The problem at this site is one of mixed chemistry. The target is a DUF2804 domain-containing protein from Vibrio, and the face in question is mostly β-strand. Several acidic side chains crowd it, with a few greasy ones between them, an arginine and a histidine nearby, and stretches of backbone that can still form hydrogen bonds. A binder has to answer the negative charge without burying its own charges unpaired, and still find something oily to rest on.

The binder is an antibody Fv, with a heavy chain (HC) and a light chain (LC). Nothing here was measured at the bench: the structures and the binding outcomes alike are computed predictions.

Target sequence: SLKNNNLVSFDLTPSLRPQPQSLPLMLSTPTGYSGWTYTQKHNALTVTGNLFILGEEQDLSQVAAGYDFSAGYMRRETSWRWASINHKDGDKSLGLNLAAGVNETGFCENVLWVDGERHLLNPVQFQFSRQNPRTDWRITSEDGCVDLVFEPINQRSEKKNFWFLKSNFRQYIGHFSGFVVDGNGSKHELDGVVGLTEDHYAKW
Starting binder, both chains: VH: EVQLVESGGGLVQPGGSLRLSCAASGFTIDDVQMHWVRQAPGKGLEWVAYINPGFEGTYYADSVKGRFTISADTSKNTAYLQMNSLRAEDTAVYYCARIDILSRYRRIDYWGQGTLVTVSS VL: DIQMTQSPSSLSASVGDRVTITCRASQSVYKKLAWYQQKPGKAPKLLIYSASNLQSGVPSRFSGSRSGTDFTLTISSLQPEDFATYYCQQYLIKPYTFGQGTKVEIK

A model of the two together, with the target as the first chain:
């Protein structure tokens, strides 16, 4: 079984700070509910404040974080695959948001942040086995600018059934290896970088 | 000190079965992948299977899929390889090995001494 | 599956020689390449991981490098204990695969 340490406390609320001139991904897209959805995402942000896990203060100077915000009207059925990296190594940072299977959007939510600089990426495909969740995921783009292997460490799952909502949610933490090419043509190789993937389906 | 000790090898007839054990000490197998790698006499190394006991994931090489089953008992800190329908080409020294899944560099860092499996009439 | 092709399959060298062993992957494995040393009757021992990182406890005369899909293990000054068989291994994509081995023998 996985070790679960439930004693987490905050001395101060952590806050997220973008690097100067770093821009989030900001998108307004139509939905199947005769409306729109606004999405804002920003990865590889600097974290300040204090965090304690099992009474041990964590060193936030090498921690990167991100947020994912949405507002508007949701479709009654959604399905997506998602990957997210928030990585910091000294003064260098790399943020990545990749998604596929958001059925009502004609827009790509794929973004790379290199030292805070935003680079939009082309669509990607996720190759994984839902029946055998221990297998690696492969994430590729047709233009060859994204080619990643994700090796899961652990999984978090949640299944919620309300009288008006069904949701099946699987989120994995693991290591990414491979590369992403930025908008300047520079190749960024990843070697076991911690991040998240997600396989989600919801209907209400 | 990290140690891996294989046992259970021996002589078996084609079509027979054998169960290998890999007893681990110096670490908890919950935090690693346990791998089996084999080496036929005079030949190179061939990866066989792994299990992630903490995540309950398994993966097999095509050459053994359907015939071999990898498992683990975390309370005994031991991994197992159940080998069924054995063939002459399964004759090899079988090594147990580990990969620390919490390490970003995921590589085989420790090997056991190996146990010989001979499949012969 | 990713094929790993080692060369040479064997070599003869004298103590003190600089030895170079190469390994080519059939497709990109990025930095996920390891080198192992195996002596007769013994289990393999990890030397190099991530193409160029020296495993703890391994002498500094061993080094690894990468150029695209070509990887090189170098022993800068061969010692008597270095006569062994060397294997490369990719560990990016399962099934993990090994090169066929390079035997380093006394000249």
């Amino acid at each position: 079984s996985l070790k679960n340490n439930n004693l987490v406390s905050f001395d101060l609320t952590p806050s997220l700070r973008p690097q100067p001139q770093s821009l989030p991904l900001m998108l307004s897209t139509p939905t199947g509910y005769s409306g729109w959805t606004y999405t804002q995402k920003h990865n590889a942000l600097t974290v300040t404040g204090n965090l304690f896990i099992l009474g041990e203060e964590q060193d936030l100077s090498q921690v990167a974080a991100g947020y994912d915000f949405s507002a508007g009207y949701m479709r009654r059925e959604t399905s997506w695959r998602w990957a997210s990296i928030n990585h910091k190594d000294g003064d260098k940072s790399l943020g990545l948001n990749l998604a596929a299977g958001v059925n009502e959007t004609g827009f790509c939510e794929n973004v790379l942040w290199v030292d805070g600089e935003r680079h939009l990426l082309n669509p990607v495909q996720f190759q994984f086995s839902r029946q055998n969740p221990r297998t690696d995921w492969r994430i590729t783009s047709e233009d060859g600018c994204v080619d990643l292997v994700f090796e899961p460490i652990n999984q978090r799952s949640e299944k919620k059934n309300f009288w008006f909502l069904k949701s099946n949610f699987r989120q994995y933490i693991g290591h990414f290896s491979g590369f992403v090419v930025d908008g300047n043509g520079s190749k960024h190789e990843l070697d076991g970088v911690v991040g998240l993937t997600e396989d989600h389906y919801a209907k209400w | 000190e990290v140690q891996l000790v294989e046992s259970g090898g021996g002589l078996v007839q084609p079509g027979g079965s054998l169960r290998l054990s890999c007893a681990a000490s110096g670490f908890t197998i919950d935090d690693v992948q346990m791998h089996w790698v084999r080496q036929a006499p005079g030949k190179g190394l061939e990866w066989v299977a792994y299990i992630n006991p903490g995540f309950e994931g398994t993966y097999y090489a095509d050459s053994v899929k359907g015939r071999f089953t990898i498992s683990a008992d975390t309370s005994k800190n031991t991994a197992y390889l159940q080998m069924n329908s054995l063939r002459a080409e399964d004759t090899a020294v079988y090594y147990c090995a580990r990969i620390d899944i919490l390490s970003r560099y995921r590589r085989i860092d420790y090997w056991g001494q190996g146990t010989l499996v001979t499949v012969s009439s | 599956d990713i094929q790993m092709t080692q060369s040479p399959s064997s070599l003869s060298a004298s103590v003190g020689d600089r030895v170079t062993i190469t390994c080519r992957a059939s497709q990109s494995v990025y930095k996920k390449l390891a080198w192992y040393q195996q002596k007769p009757g013994k289990a393999p021992k990890l030397l190099i991981y991530s193409a160029s990182n020296l495993q703890s406890g391994v002498p500094s005369r061993f080094s690894g490098s990468r150029s695209g899909t070509d990887f090189t293990l170098t022993i800068s000054s061969l010692q008597p204990e270095d006569f062994a068989t060397y294997y490369c291994q990719q560990y990016l994509i399962k099934p993990y695969t090994f090169g066929q081995g390079t035997k380093v023998e006394i000249k």

Residues are counted straight along each chain, not by an antibody numbering scheme. In the starting model, HC R104 and R106 and LC K32, K94 and R66 face the acidic residues, while HC F55 and I101 and LC L92 cover greasier ground. Each mutant below is compared with the parent, meaning the best design so far.

## HC N52V with HC G57A

Consider two substitutions made together in CDR-H2, N52V and G57A. Neither N52 nor G57 has a steady contact with the target in the parent. Does the pair raise, lower or preserve binding?

It is predicted to raise it, so both substitutions carry forward into the new parent. The modelled contacts do not explain why. V52 still touches nothing steadily, A57 only grazes target N132, and nearby HC F55 even loses its contacts with Q155 and Y172. Because the two changes arrive together, neither can claim the gain.

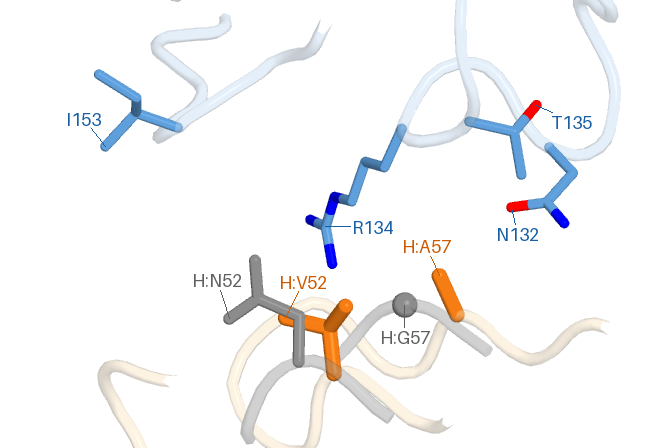
HC N52V and G57A near target residues N132, R134, T135 and I153, with the old side chains in gray, the new ones in orange and the target in blue. Each close-up shows one of several predicted models, with close polar atoms joined by dashes; the text follows the consensus of the predictions, so the two can differ.

## HC G54H

G54 also sits in CDR-H2, beside F55, and makes no steady contact with the target. Which direction does the affinity move with G54H?

Downward, according to the prediction, and the parent stays as it was. H54 reaches the target only lightly, at I153 and N154. A likely reason is size: the position goes from no side chain to a bulky ring, and gets little contact in return.

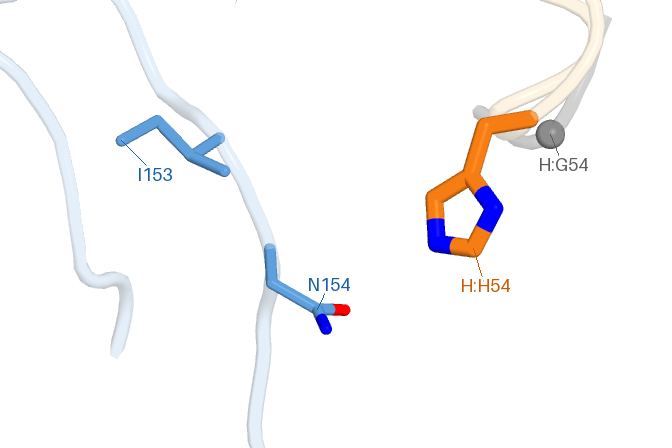
HC G54H beside target residues I153 and N154.

## HC R104F

In CDR-H3, R104 uses its side chain to hydrogen-bond to the backbone of target D191, and it lies against G192. Describe how the R104F mutant binds compared with the parent.

It is predicted to bind far more weakly, and the substitution is dropped. The model cannot place F104 reliably, so there are no new contacts to read. The loss probably reflects what phenylalanine lacks: it has neither a positive charge nor a polar group to offer at this acidic, hydrogen-bonding spot.

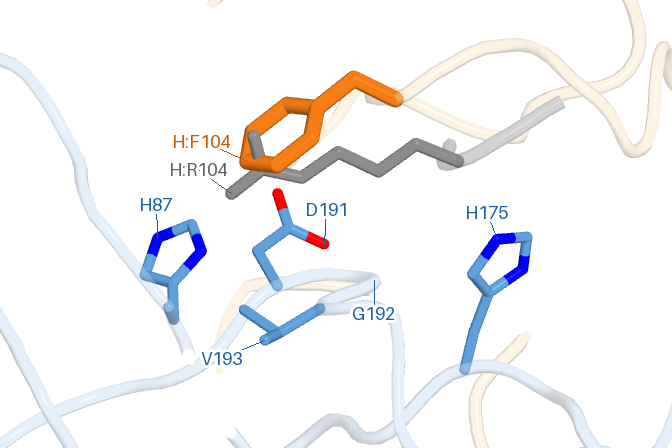
HC R104F and the surrounding target residues H87, H175, D191, G192 and V193.

## LC S50K

S50, in CDR-L2, is a small residue that hydrogen-bonds to target D191. Explain what S50K does to binding.

It erodes binding badly, by the prediction, and the parent is kept. On charge alone, lysine opposite an aspartate looks attractive, yet the model gives K50 no dependable position. The likelier trouble is size, with a long side chain put where a short one fits.

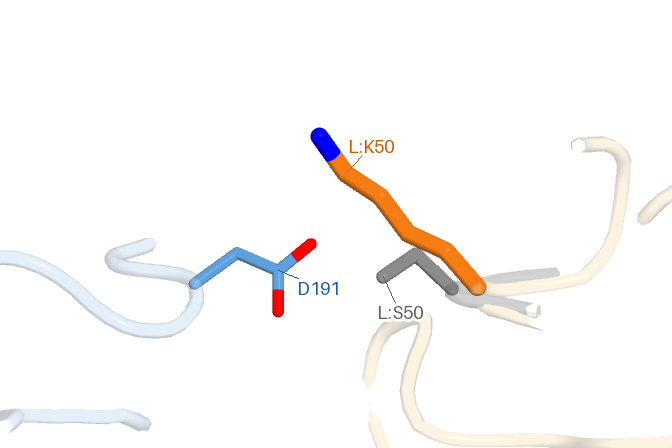
LC S50K facing target residue D191.

## HC Y105F

Y105 is next to R104 in CDR-H3, and its ring rests against target D191. Consider Y105F, which removes only the hydroxyl. Does it raise, lower or preserve binding?

It is expected to preserve it, near enough, so the parent keeps its tyrosine. F105 leans on D191 just as Y105 does. The hydroxyl probably adds little here, which fits its absence from any modelled hydrogen bond to the target.

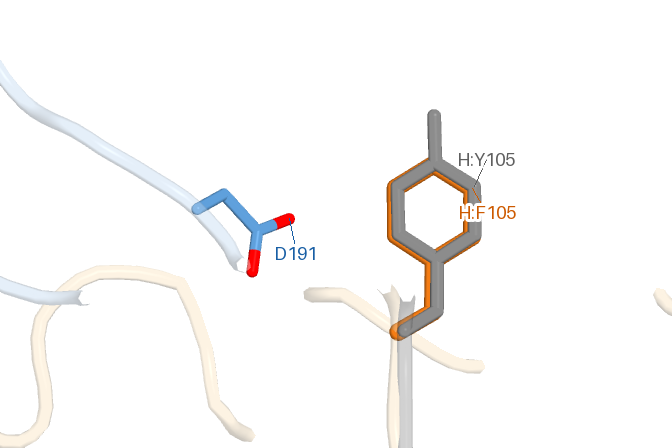
HC Y105F against target residue D191.

## HC I101L with HC Y105L

Two CDR-H3 positions change at once. I101 covers target I153, and Y105 rests on D191. Which direction does the affinity move when both become leucine?

Sharply downward, as predicted, and neither substitution is kept. Neither leucine can be placed with any confidence. Since Y105F is predicted to cost nothing, losing the aromatic ring at 105 may matter more than losing the hydroxyl. But I101L could equally be to blame, and this mutant cannot separate the two.

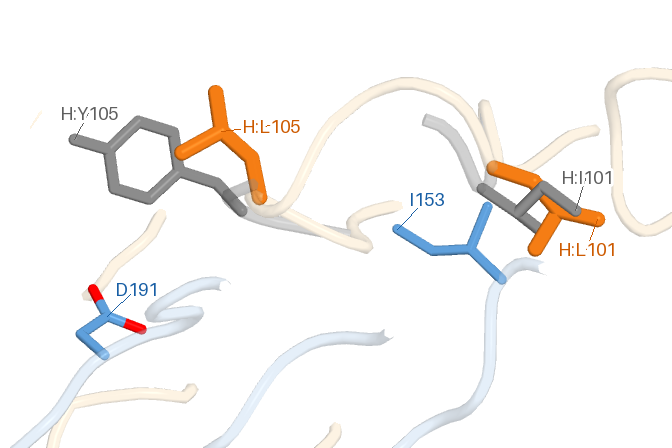
HC I101L and Y105L laid onto the earlier design's pose, with target residues I153 and D191.

## HC S103D

S103 lies in CDR-H3, just before R104, and merely brushes target H175. Describe how the S103D mutant binds compared with the parent.

It is predicted to bind more tightly, and D103 joins V52 and A57 in the new parent. Its own contact hardly changes, still a light touch on H175. Elsewhere, LC K32 now also rests against S177. An acid near a histidine could be mildly favorable, but contacts this slight do not really account for the gain.

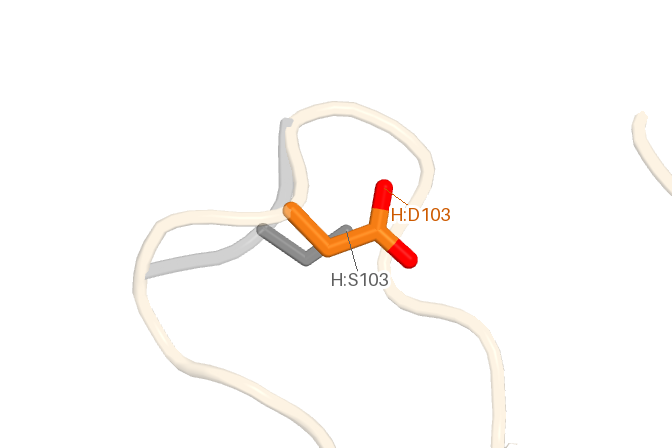
HC S103D in CDR-H3, with no target residue close enough to be drawn.

## HC D30S

D30 belongs to CDR-H1 and has no steady contact with the target. Explain what D30S does to binding.

It leaves predicted binding about as it is, and the parent keeps D30. S30 makes no steady contact either. At a position that does not engage the target, swapping a charged side chain for a small polar one probably has little to act on.

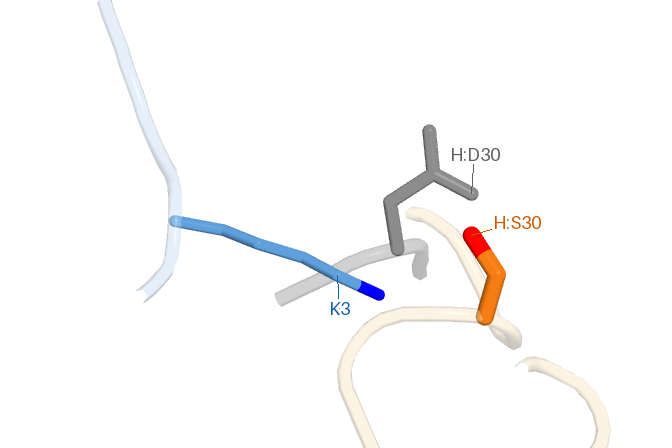
HC D30S, with target residue K3 the nearest drawn.

## HC F55L

F55 sits in CDR-H2, and in this parent it covers target R134, I153 and N154. Consider F55L. Does it raise, lower or preserve binding?

The prediction is that it preserves it, more or less, so F55 stays. L55 lies against R134, P152 and I153, its backbone hydrogen-bonds to R134, and HC Y59 gains a contact with T135. Leucine is also greasy, which probably lets it cover much the same patch without an aromatic ring.

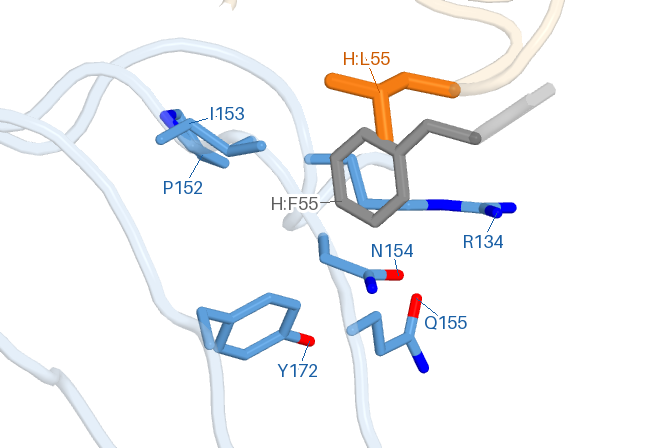
HC F55L over target residues R134, P152, I153, N154, Q155 and Y172.

## HC R104Y

R104 comes up again. In the current parent it lies against target H175 and G192, and its side chain hydrogen-bonds to the backbone of D191. Which direction does the affinity move with R104Y?

Far downward, by prediction, and the parent is unchanged. The model finds no trustworthy position for Y104. Tyrosine, unlike phenylalanine, can form hydrogen bonds, and it still falls well short. What both lack is arginine's positive charge, which is probably what this acidic spot calls for.

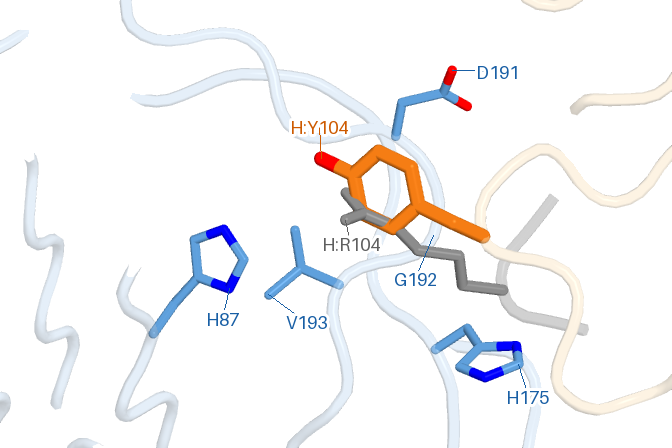
HC R104Y among target residues H87, H175, D191, G192 and V193.

## HC V52Q

V52 came in with the first pair of substitutions and still has no steady contact with the target. Describe how the V52Q mutant binds compared with the parent.

It is predicted to bind more tightly, and Q52 replaces V52 in the new parent, alongside A57 and D103. The Q52 side chain now hydrogen-bonds to the backbone of target I153. That offers a plausible reason: a polar side chain can use exposed strand backbone that valine cannot.

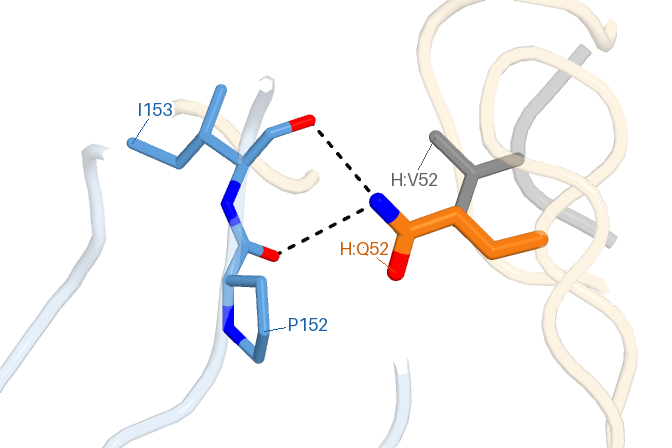
HC V52Q near target residues P152 and I153.

## HC D30S, on the newer parent

The same CDR-H1 substitution returns, now with Q52 in place. D30 still has no steady contact with the target. Explain what D30S does to binding this time.

Again it leaves predicted binding roughly unchanged, and D30 remains. S30 does not engage the target, though LC K31 picks up a contact with D191. That extra contact brings no clear predicted benefit, and the position looks just as tolerant as before.

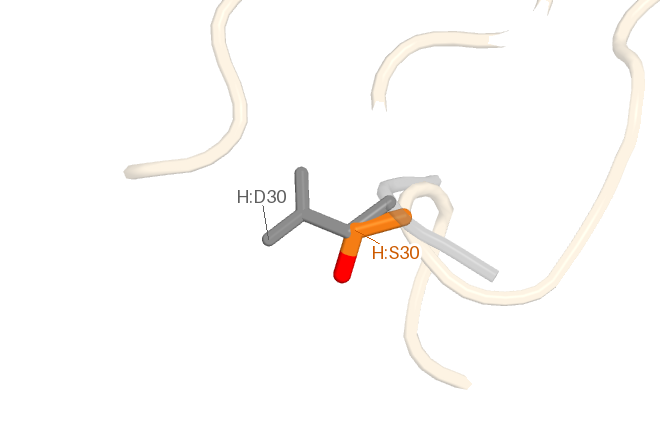
HC D30S on the newer parent, with no target residue close enough to be drawn.

## HC T58I

T58, near the end of CDR-H2, only skims target N132 and T135. Consider T58I, which trades a polar side chain for a greasy one of similar bulk. Does it raise, lower or preserve binding?

It is predicted to preserve it, about evenly, and T58 stays. I58 skims the same two residues. With contact this light, the character of the side chain probably counts for little.

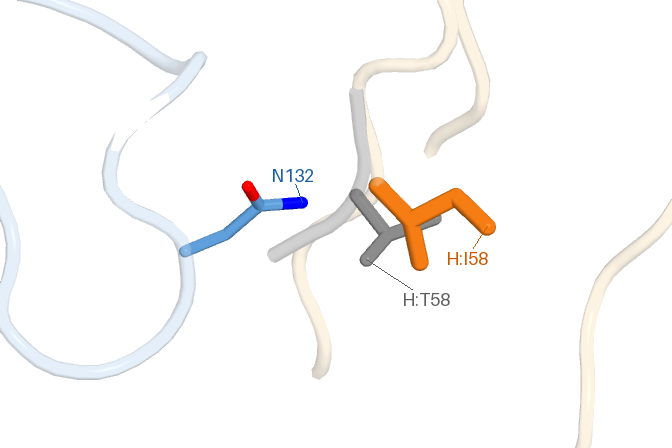
HC T58I beside target residue N132.

## HC F55L with HC R106F

F55L returns, joined by R106F in CDR-H3. F55 covers target R134, P152, N154, Q155 and Y172, and its backbone hydrogen-bonds to R134. R106 pairs its charge with E151 and hydrogen-bonds to H175 and to the backbone of E151 and P152. Which direction does the affinity move?

Downward, as predicted, and both substitutions are dropped. L55 keeps most of its contacts. F106 lies against E151, I153 and H175, but has no charge or hydrogen bond to give them. New hydrogen bonds from HC Q33 to E151 and from the T58 backbone to N132 do not make up the difference. F55L alone was about neutral in an earlier parent, so suspicion falls on R106F, though this pair does not prove it.

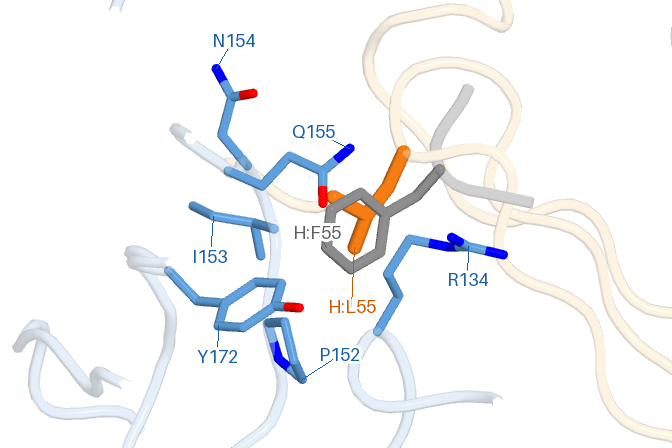
HC F55L from this double mutant, with target residues R134, P152, I153, N154, Q155 and Y172.

## LC S50R with LC L92V

Two light-chain positions change together. S50 hydrogen-bonds to target D191, and L92, in CDR-L3, covers V149. Describe how this mutant binds compared with the parent.

It is predicted to bind far more weakly, and neither substitution is kept. R50 does form a salt bridge with D191, but LC K32 gives up its own and turns to E151 instead. V92 scarcely reaches V149. Perhaps the new arginine displaces a lysine that already served D191, though the shorter V92 may share the blame.

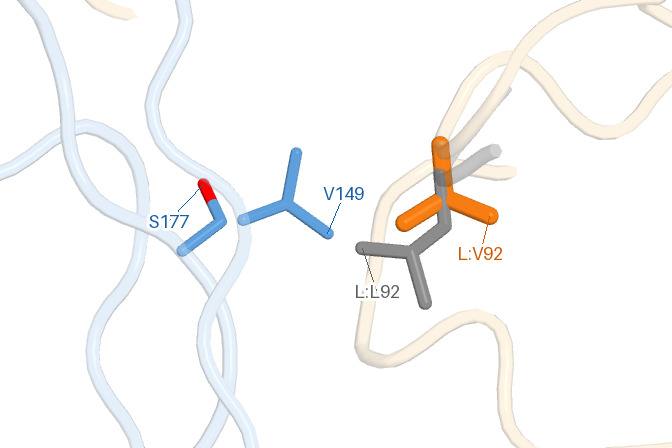
LC L92V near target residues V149 and S177.

## The design that comes out ahead

The best design is the last parent, which carries HC N52Q, G57A and S103D relative to the start. It is predicted to bind far better than the starting binder, though its modelled interface earns only moderate confidence.

Final binder, both chains: VH: EVQLVESGGGLVQPGGSLRLSCAASGFTIDDVQMHWVRQAPGKGLEWVAYIQPGFEATYYADSVKGRFTISADTSKNTAYLQMNSLRAEDTAVYYCARIDILDRYRRIDYWGQGTLVTVSS VL: DIQMTQSPSSLSASVGDRVTITCRASQSVYKKLAWYQQKPGKAPKLLIYSASNLQSGVPSRFSGSRSGTDFTLTISSLQPEDFATYYCQQYLIKPYTFGQGTKVEIK

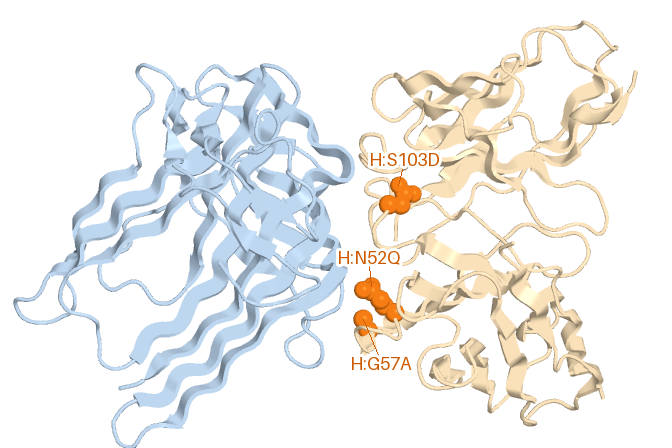
The whole final complex, with the target in pale blue, the binder in pale orange, and the side chains that differ from the start as orange spheres.

## What this target asks of a binder

The predictions favor positive charge where the target is acidic, but only at the right positions. HC 104 wants arginine: both aromatic replacements are predicted to fail badly. HC R106 appears to matter in the same way, at E151 and its neighbors, although its only test was shared with F55L. LC K32, K94 and R66 also pair with acidic residues in the final model, but none of them was varied.

More charge is not always better. LC 50 favors a small serine beside D191. Lysine there is predicted to do great harm, and so is arginine when combined with L92V, even with a salt bridge formed.

The greasy contacts need covering too. HC 55 accepts phenylalanine or leucine over R134 and the nearby strand. HC 105 accepts tyrosine or phenylalanine, while leucine is doubtful there, as it is at HC 101; those two were tested only together. LC L92 over V149 is best left alone until valine is tried by itself.

At HC 52, a polar side chain that can reach the backbone of I153 is favored over valine. Aspartate at HC 103 is favored over serine, for reasons the contacts leave open, and alanine at HC 57 came in only as part of a pair. Avoid histidine at HC 54. HC 30 and HC 58 tolerate the changes tried, so they offer room to adjust other properties at little predicted cost.